User: The target is a YhcU family protein from Pontibacillus.

Target sequence: MKIVTASTPEQQEYVRSTVRYFYNNLFPCFFSSSYINDLHNLEVLQVTHIEDFTLKEIMEITAALQTLQSILECLIDGAHILEYKQAFQNNQRILEKHFIHFPFRCEDFQKINPTDYNLFMSQPENKWLI

Starting minibinder: MEELRKYLEEVLNELLDEDDEEINEVLIEYFNYVMEHYKDVEEDLKKFASEEAIEKFAKKKAKNYAKSLIKMKEALKKAKQ

Predicted starting complex, target first:
């Protein structure tokens, strides 16, 4: 018998912490603070329903978030979004299949915002991303 | 792909506990899922991405998957307590 078919609180918290990493560390590299507030108000990456997910579902969500995170981290390091477009779109669909909103075009991440880039790089945990 | 798989296998093997086959089975299932997911992403990348872009992505993904394997074991151990 499998130990657990439902997700655990620790797996749920890992997803929540990943969402916080998007908002606190990734989005500021691409978007103004005002726009990030709009994303929050539009419930982008909202996961209040996370406790309803099975183990298989949370594995799929985690993998998709990690792929999108890895793409955005590559962009911060100077890669071009168009090289990752198919992976971006496929993993976006995975999140939206589970009602986790990620309503971006890949073009929304074409350029690092210089103002927010300077703020992002001043944070101790982010200085290693470039 | 082979370097990513080798790295994650090393991480998985360090997480396996001979005294807890039920946890090991879940970790192996998750590892296999992660490797199949990466295969799909790699296929997407190979259509359009340069070798440099693929390598950069693989490094980022390896770190993120390793973290998820570790957290999965921690969560499964807590669930059994």
């Amino acid at each position: 018998m499998k130990i657990v078919t439902a997700s655990t609180p620790e797996q749920q918290e890992y997803v929540r912490s990943t969402v916080r990493y998007f908002y606190n560390n990734l989005f500021p590299c691409f978007f103004s603070s005002s726009y990030i507030n709009d994303l929050h108000n539009l419930e982008v990456l909202q996961v209040t329903h996370i406790e309803d997910f099975t183990l298989k579902e949370i594995m799929e969500i985690t993998a998709a978030l990690q792929t999108l995170q890895s793409i955005l981290e590559c962009l911060i390091d100077g890669a071009h979004i168009l090289e990752y477009k198919q992976a971006f779109q496929n993993n976006q669909r995975i999140l939206e299949k589970h009602f986790i909103h990620f309503p971006f075009r890949c073009e929304d991440f074409q350029k690092i915002n210089p103002t927010d880039y300077n703020l992002f790089m001043s944070q101790p945990e982010n200085k290693w991303l470039i | 792909m082979e370097e990513l798989r080798k790295y994650l296998e090393e991480v998985l093997n360090e997480l396996l506990d001979e005294d807890d086959e039920e946890i090991n089975e879940v970790l192996i299932e998750y590892f296999n899922y992660v490797m199949e997911h990466y295969k799909d992403v790699e296929e997407d990348l190979k259509k359009f991405a340069s070798e440099e872009a693929i390598e950069k992505f693989a490094k980022k993904k390896a770190k993120n998957y390793a973290k998820s394997l570790i957290k999965m074991k921690e969560a499964l151990k807590k669930a059994k307590q």

All structures and binding outcomes here are computed predictions, not experimental measurements.

The first mutant changes the binder by K60Y, K67I and M72F. Lys60 touches target Ser70 and Glu73 and salt-bridges Asp77, Lys67 grazes target Tyr14, and Met72 meets target Gln11, Leu55 and Met59. What happens?

Expert: Computed binding goes up sharply, and this becomes the working design. Tyr60 lies along target Ser70, Glu73, Cys74 and Asp77, hydrogen-bonding to the last. Ile67 stays peripheral, Phe72 loses target Met59, and binder Lys63 gains a salt bridge to target Glu73. The tyrosine's broad ring may explain the gain, though no change is isolated.

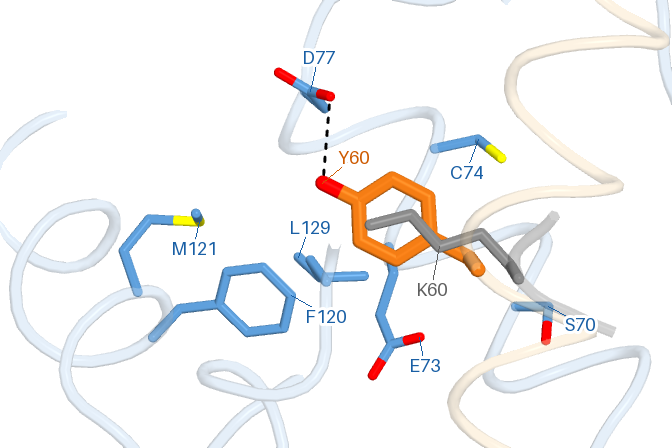
K60Y beside target Ser70, Glu73, Cys74 and Asp77, with the old side chain gray, the new orange and the target's residues blue. In every panel, a dashed line is a polar contact in that particular model; the text goes by what most predictions agree on, which may be fewer bonds.

User: What about Y30M, A53S and K63D? Tyr30 touches target Met59, Ala53 sits against target Glu83 and Tyr84, and Lys63 bonds to target Glu73 and Asn126.

Expert: Computed binding goes down steeply. Met30 still reaches target Met59, Ser53 trades packing for a hydrogen bond to target Glu83, and Asp63 disengages. Replacing a positive charge with a negative one near a glutamate probably contributes.

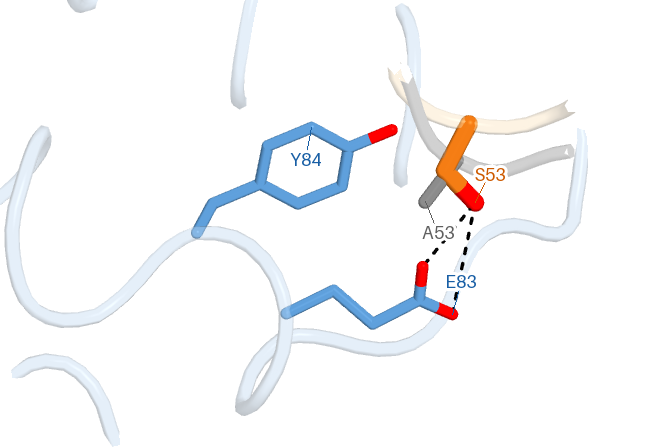
A53S beside target Glu83 and Tyr84.

User: And D40E, K63D and N64K? Asp40 has no stable contact, Lys63 pairs with target Glu73, and Asn64 hydrogen-bonds to target Gln69, Ser70 and Glu73.

Expert: Computed binding goes down. Glu40 and Asp63 hold nothing, while Lys64 takes over the bridge to target Glu73. That seems a poor exchange for asparagine's compact hydrogen-bond network.

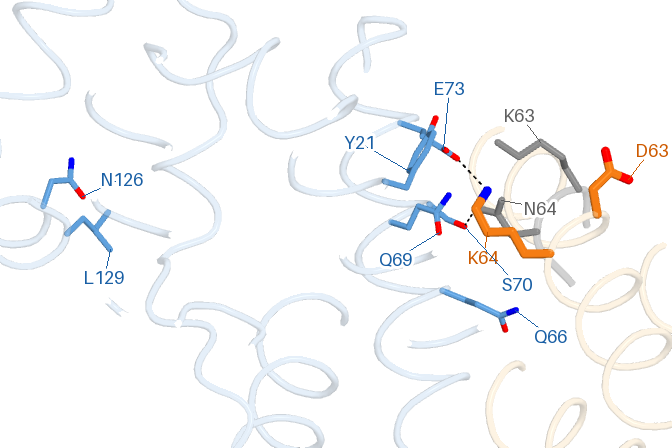
N64K and K63D near target Gln69, Ser70, Glu73 and Asn126.

User: Suppose N64K comes with Y60L, replacing both that network and the ring spanning target Ser70 to Asp77?

Expert: The pair sends computed binding down. Leu60 touches only target Ser70, and Lys64 only bridges to target Glu73. Lost packing and lost hydrogen bonds are both plausible causes.

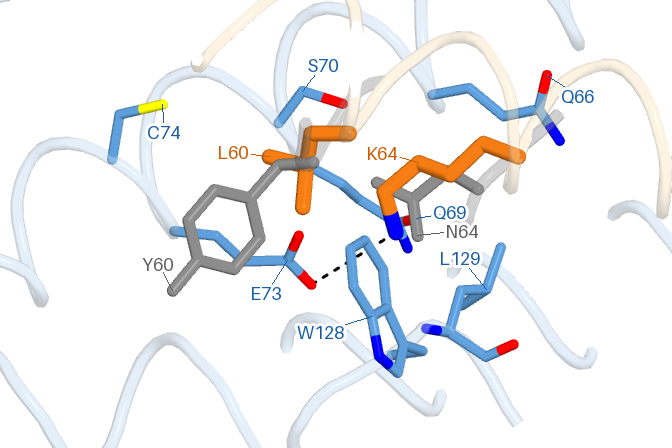
Y60L and N64K near target Gln69, Ser70, Glu73 and Cys74.

User: How do D44N, K56R and A75R fare? Asp44 contacts target Gln86, Ala87 and Asn90, Lys56 rests on target Cys74 and Asp77, and Ala75 meets target Glu10.

Expert: Computed binding is about level, so the working design stays. Asn44 bonds to the backbone of target Ala87, Arg56 adds target Ala79 and a salt bridge to Asp77, and Arg75 adds target Glu13. Arginine, also long and positive, appears to be an adequate substitute for Lys56.

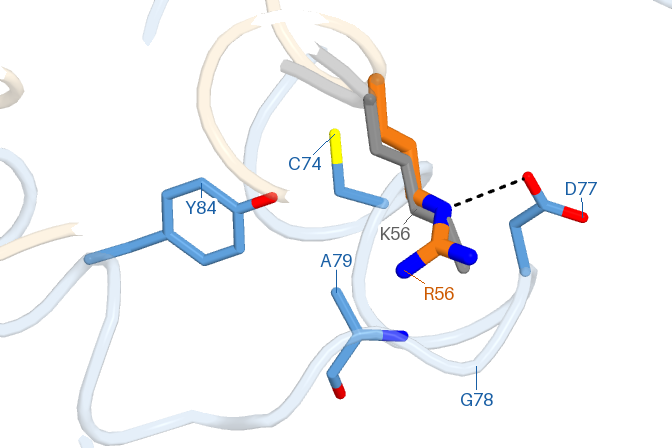
K56R beside target Cys74, Asp77 and Ala79.

User: What if K56R joins Y60H and A66G? Lys56 and Tyr60 both touch target Cys74 and Asp77, while Ala66 has no regular partner.

Expert: Here computed binding goes down. Arg56 again reaches target Ala79, and His60 hydrogen-bonds to target Glu73 and Asp77 but no longer rests against Asp77. The smaller ring may cover too little, and Gly66, still out of contact, may loosen its helix.

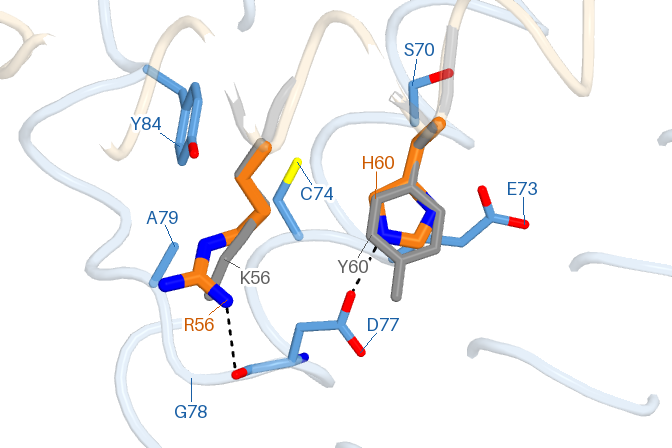
Y60H and K56R near target Glu73, Cys74, Asp77 and Ala79.

User: What do E22L and V41I do? Glu22 has no lasting contact, and Val41 touches target Thr67.

Expert: Computed binding goes up, and both enter the working design. Ile41 stays on target Thr67, Leu22 remains free, and binder Glu29 now meets target Met59. Isoleucine may fit more snugly, but the contacts don't single out either change.

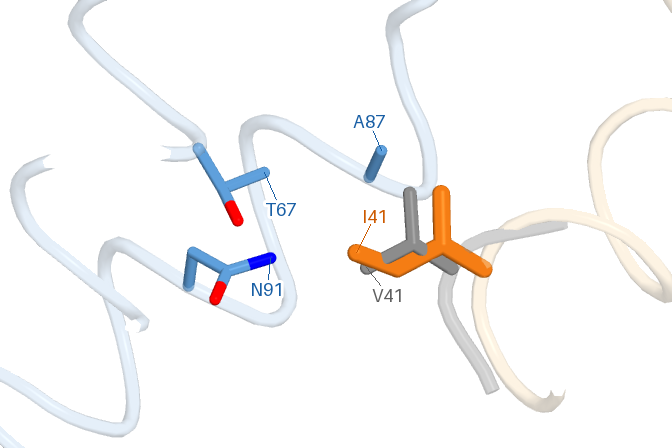
V41I beside target Thr67, Ala87 and Asn91.

User: Consider I41H, D44Y and K56Y. Ile41 touches target Thr67, Asp44 target Gln86 and Asn90, and Lys56 target Cys74 and Asp77.

Expert: Computed binding goes far down, and the binder shifts position. His41 moves to target Ala87, Asn90 and Asn91, Tyr44 loses the bond to target Asn90, and Tyr56 adds target Ala79. The rings may crowd the interface, and removing a positive charge beside target Asp77 could also hurt.

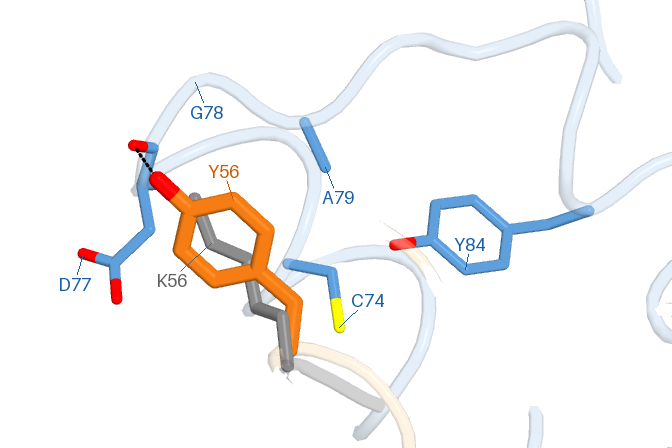
K56Y beside target Cys74, Asp77 and Ala79.

User: And E25L with Y60L? Glu25 brushes target Lys2, and Tyr60 covers target Ser70, Glu73, Cys74 and Asp77.

Expert: Computed binding goes down heavily. Leu25 is out of contact, Leu60 keeps only target Glu73 and Cys74, and binder Lys63 loses its salt bridge. Leucine probably lacks the reach and hydroxyl that suit position 60.

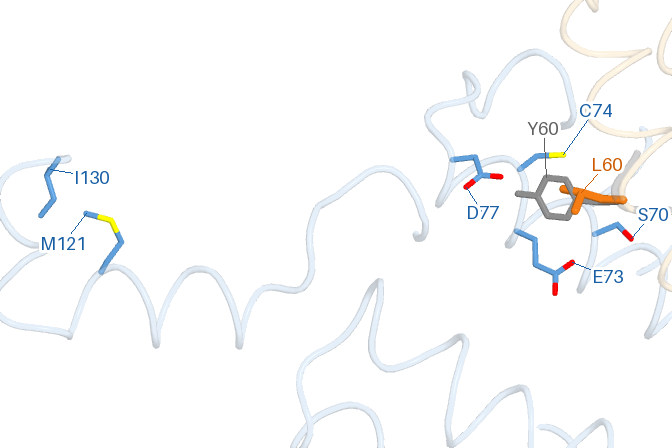
Y60L beside target Ser70, Glu73, Cys74 and Asp77.

User: What does K56W do alone, replacing the lysine on target Cys74 and Asp77?

Expert: It drives computed binding far down. Trp56 leaves target Cys74 to lie on Asp77, Gly78 and Ala79, and binder Lys63 loses target Asn126 and Trp128. This site seems to prefer a flexible, positive side chain to a bulky, neutral one.

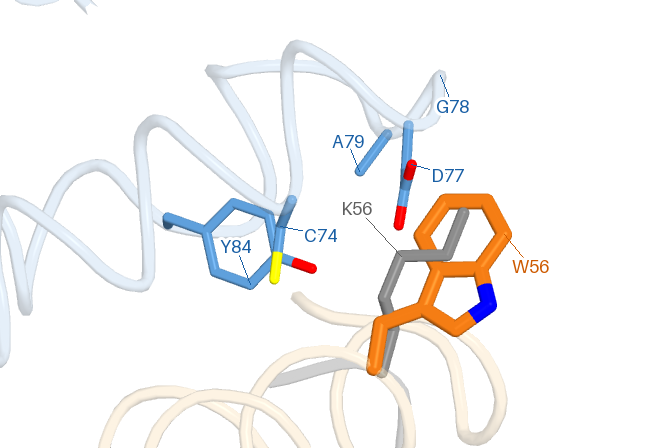
K56W beside target Cys74, Asp77, Gly78 and Ala79.

User: How about E29K, Y60K and A75S? Glu29 touches target Met59, Tyr60 spans target Ser70 to Asp77, and Ala75 meets target Glu10.

Expert: Computed binding goes down by a wide margin. Lys29 only skims the target, and Ser75 keeps target Glu10. Lys60 bridges to target Asp77 again but misses Cys74, as binder Phe57 now does. Charge apparently cannot replace the ring, although the other changes may share responsibility.

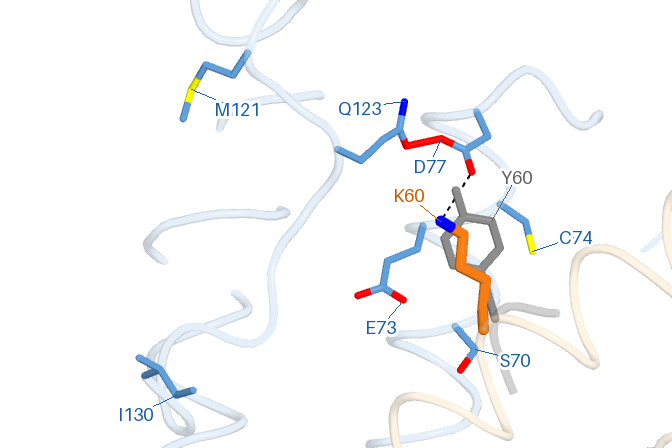
Y60K beside target Ser70, Glu73, Cys74 and Asp77.

User: Take Y30Q, K63D and N64K. Tyr30 contacts target Met59, Thr62 and Gln66, Lys63 bridges to target Glu73, and Asn64 bonds to target Gln69, Ser70 and Glu73.

Expert: Computed binding goes down sharply. The binder cannot be placed reliably, so its new contacts are unknown. Disturbing both contact helices at once may remove too much support.

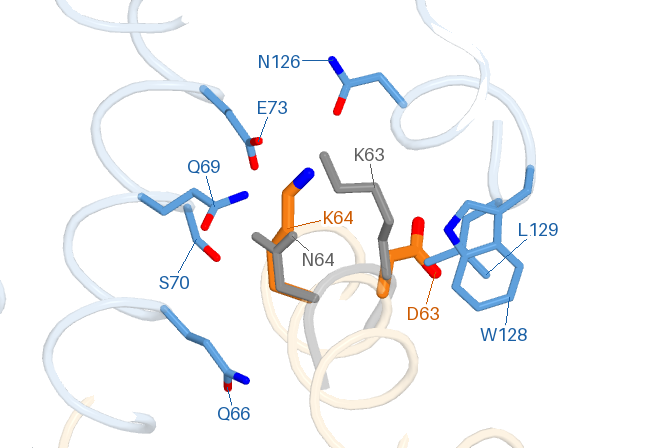
N64K and K63D, overlaid on the working design's pose, near target Gln69, Ser70, Glu73 and Asn126.

User: What of A49G and K56H? Ala49, in a binder loop, touches target Glu83, and Lys56 lies on target Cys74 and Asp77.

Expert: They take computed binding a long way down. Gly49 scarcely reaches target Glu83, while His56 keeps both neighbours. Histidine's shorter, mostly neutral side chain or a floppier loop could be responsible.

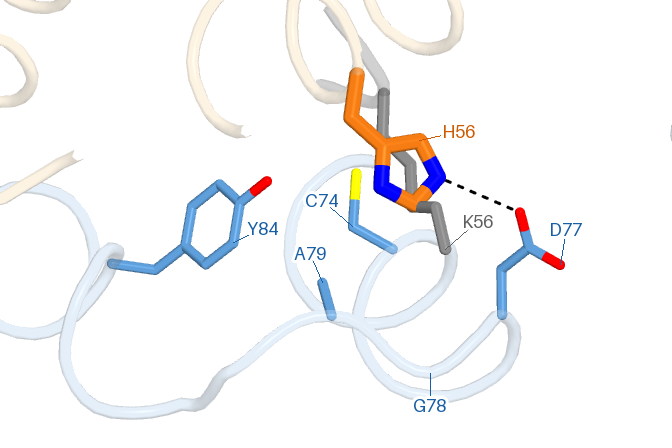
K56H beside target Cys74 and Asp77.

User: And K59M, Y60H and A62W? Lys59 grazes target Leu129, Tyr60 stretches from target Ser70 to Asp77, and Ala62 has no stable partner.

Expert: Computed binding goes down. Neither Met59 nor Trp62 engages, and His60 loses target Asp77, again suggesting that histidine is too short here.

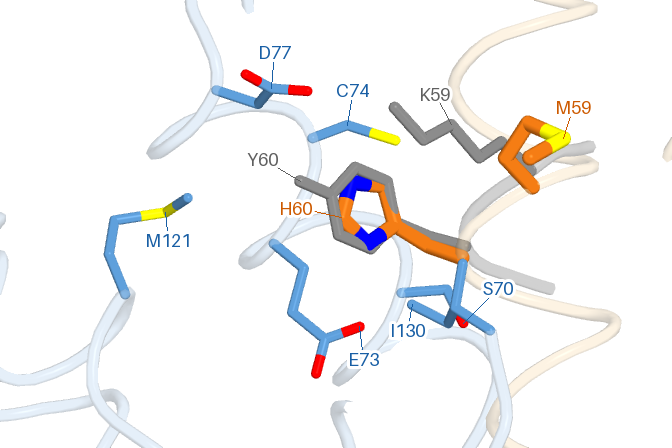
Y60H and K59M near target Ser70, Glu73, Cys74 and Asp77.

User: What follows from Y7F, E25N and K56E? Tyr7 is off the interface, Glu25 brushes target Lys2, and Lys56 touches target Cys74 and Asp77.

Expert: Computed binding goes down markedly. Phe7 and Asn25 make no lasting contact, while Glu56 puts a negative charge next to target Asp77, so repulsion is a likely contributor.

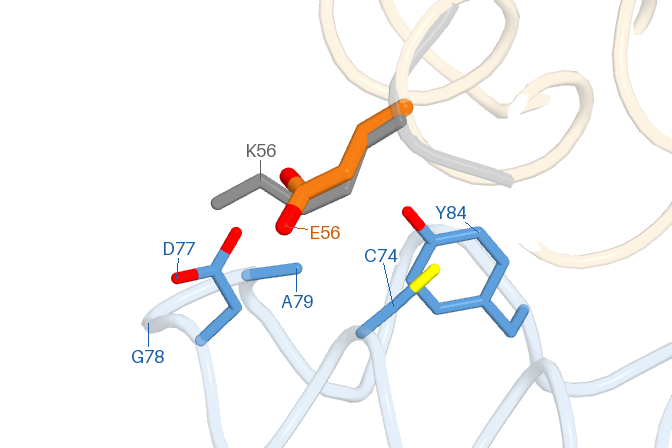
K56E beside target Cys74 and Asp77.

User: What about K61A? Lys61 presses against target Thr67 and Ser70 and hydrogen-bonds to Thr67.

Expert: Computed binding goes up, and the working design takes this change. Ala61 hardly reaches target Ser70, but binder Tyr60 gains a backbone hydrogen bond to it. Binder Leu22 and Glu25 now meet target Val4 and Met1, respectively, while some other contacts lapse. Trimming the lysine may let the helices settle better.

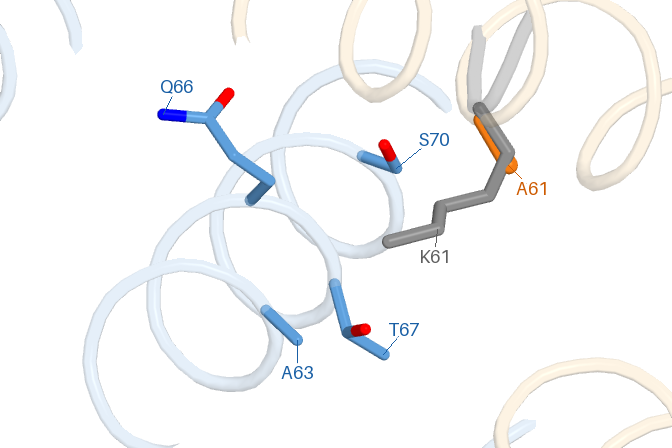
K61A beside target Ala63, Gln66, Thr67 and Ser70.

User: And A61N, where alanine only grazes target Ser70?

Expert: Computed binding is essentially unchanged, so Ala61 stays. Asn61 hydrogen-bonds to target Ser70, but the contacts with target Val4 and Met1 disappear, perhaps cancelling the benefit.

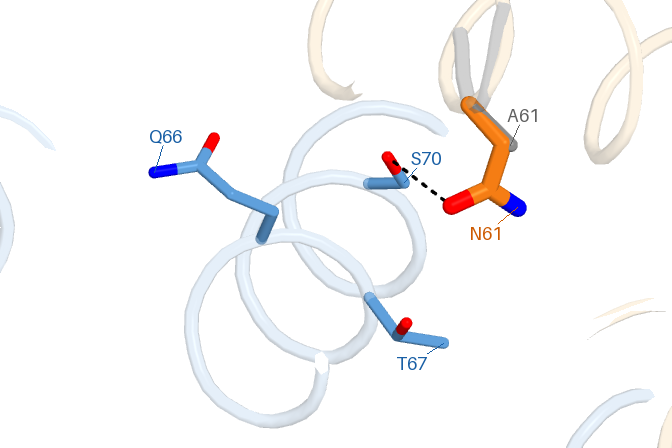
A61N beside target Gln66, Thr67 and Ser70.

User: Which design comes out best?

Expert: The one carrying E22L, V41I, K60Y, K61A, K67I and M72F, with computed binding far above the start.

Its sequence: MEELRKYLEEVLNELLDEDDELINEVLIEYFNYVMEHYKDIEEDLKKFASEEAIEKFAKYAAKNYAISLIKFKEALKKAKQ

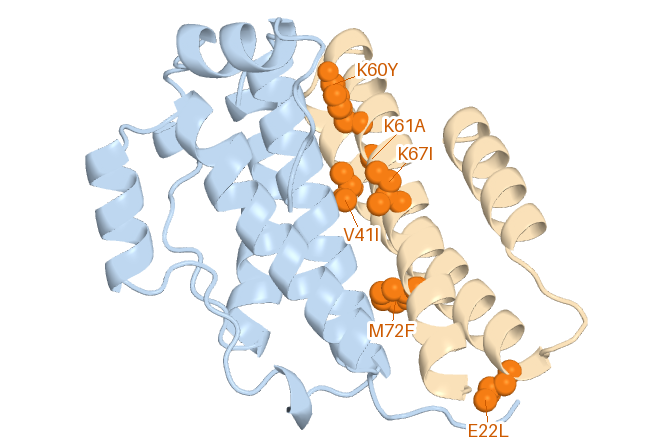
The whole final complex, with the target pale blue, the binder pale orange and side chains that differ from the start as orange spheres.

User: What does this target want from a binder?

Expert: The predictions favor a binder helix laid along target Gln66 to Asp77. On the binder, they prefer tyrosine at 60 for broad packing and a hydrogen bond to target Asp77, beside Phe57 on target Ile71, Cys74 and Tyr84. Long, positive side chains at 56 and 63 suit target Asp77 and Glu73, Asn64 supplies a hydrogen-bond network, and 61 does better with alanine or asparagine than with lysine.

Binder Tyr30, Tyr33, Ile41 and Phe72 add packing across target Ile58 to Thr67. Their individual worth is uncertain, since only positions 56 and 61 are changed alone.

The predictions disfavor rings or an acid at binder position 56, and mutants carrying leucine, histidine or lysine at 60, aspartate at 63, or lysine at 64.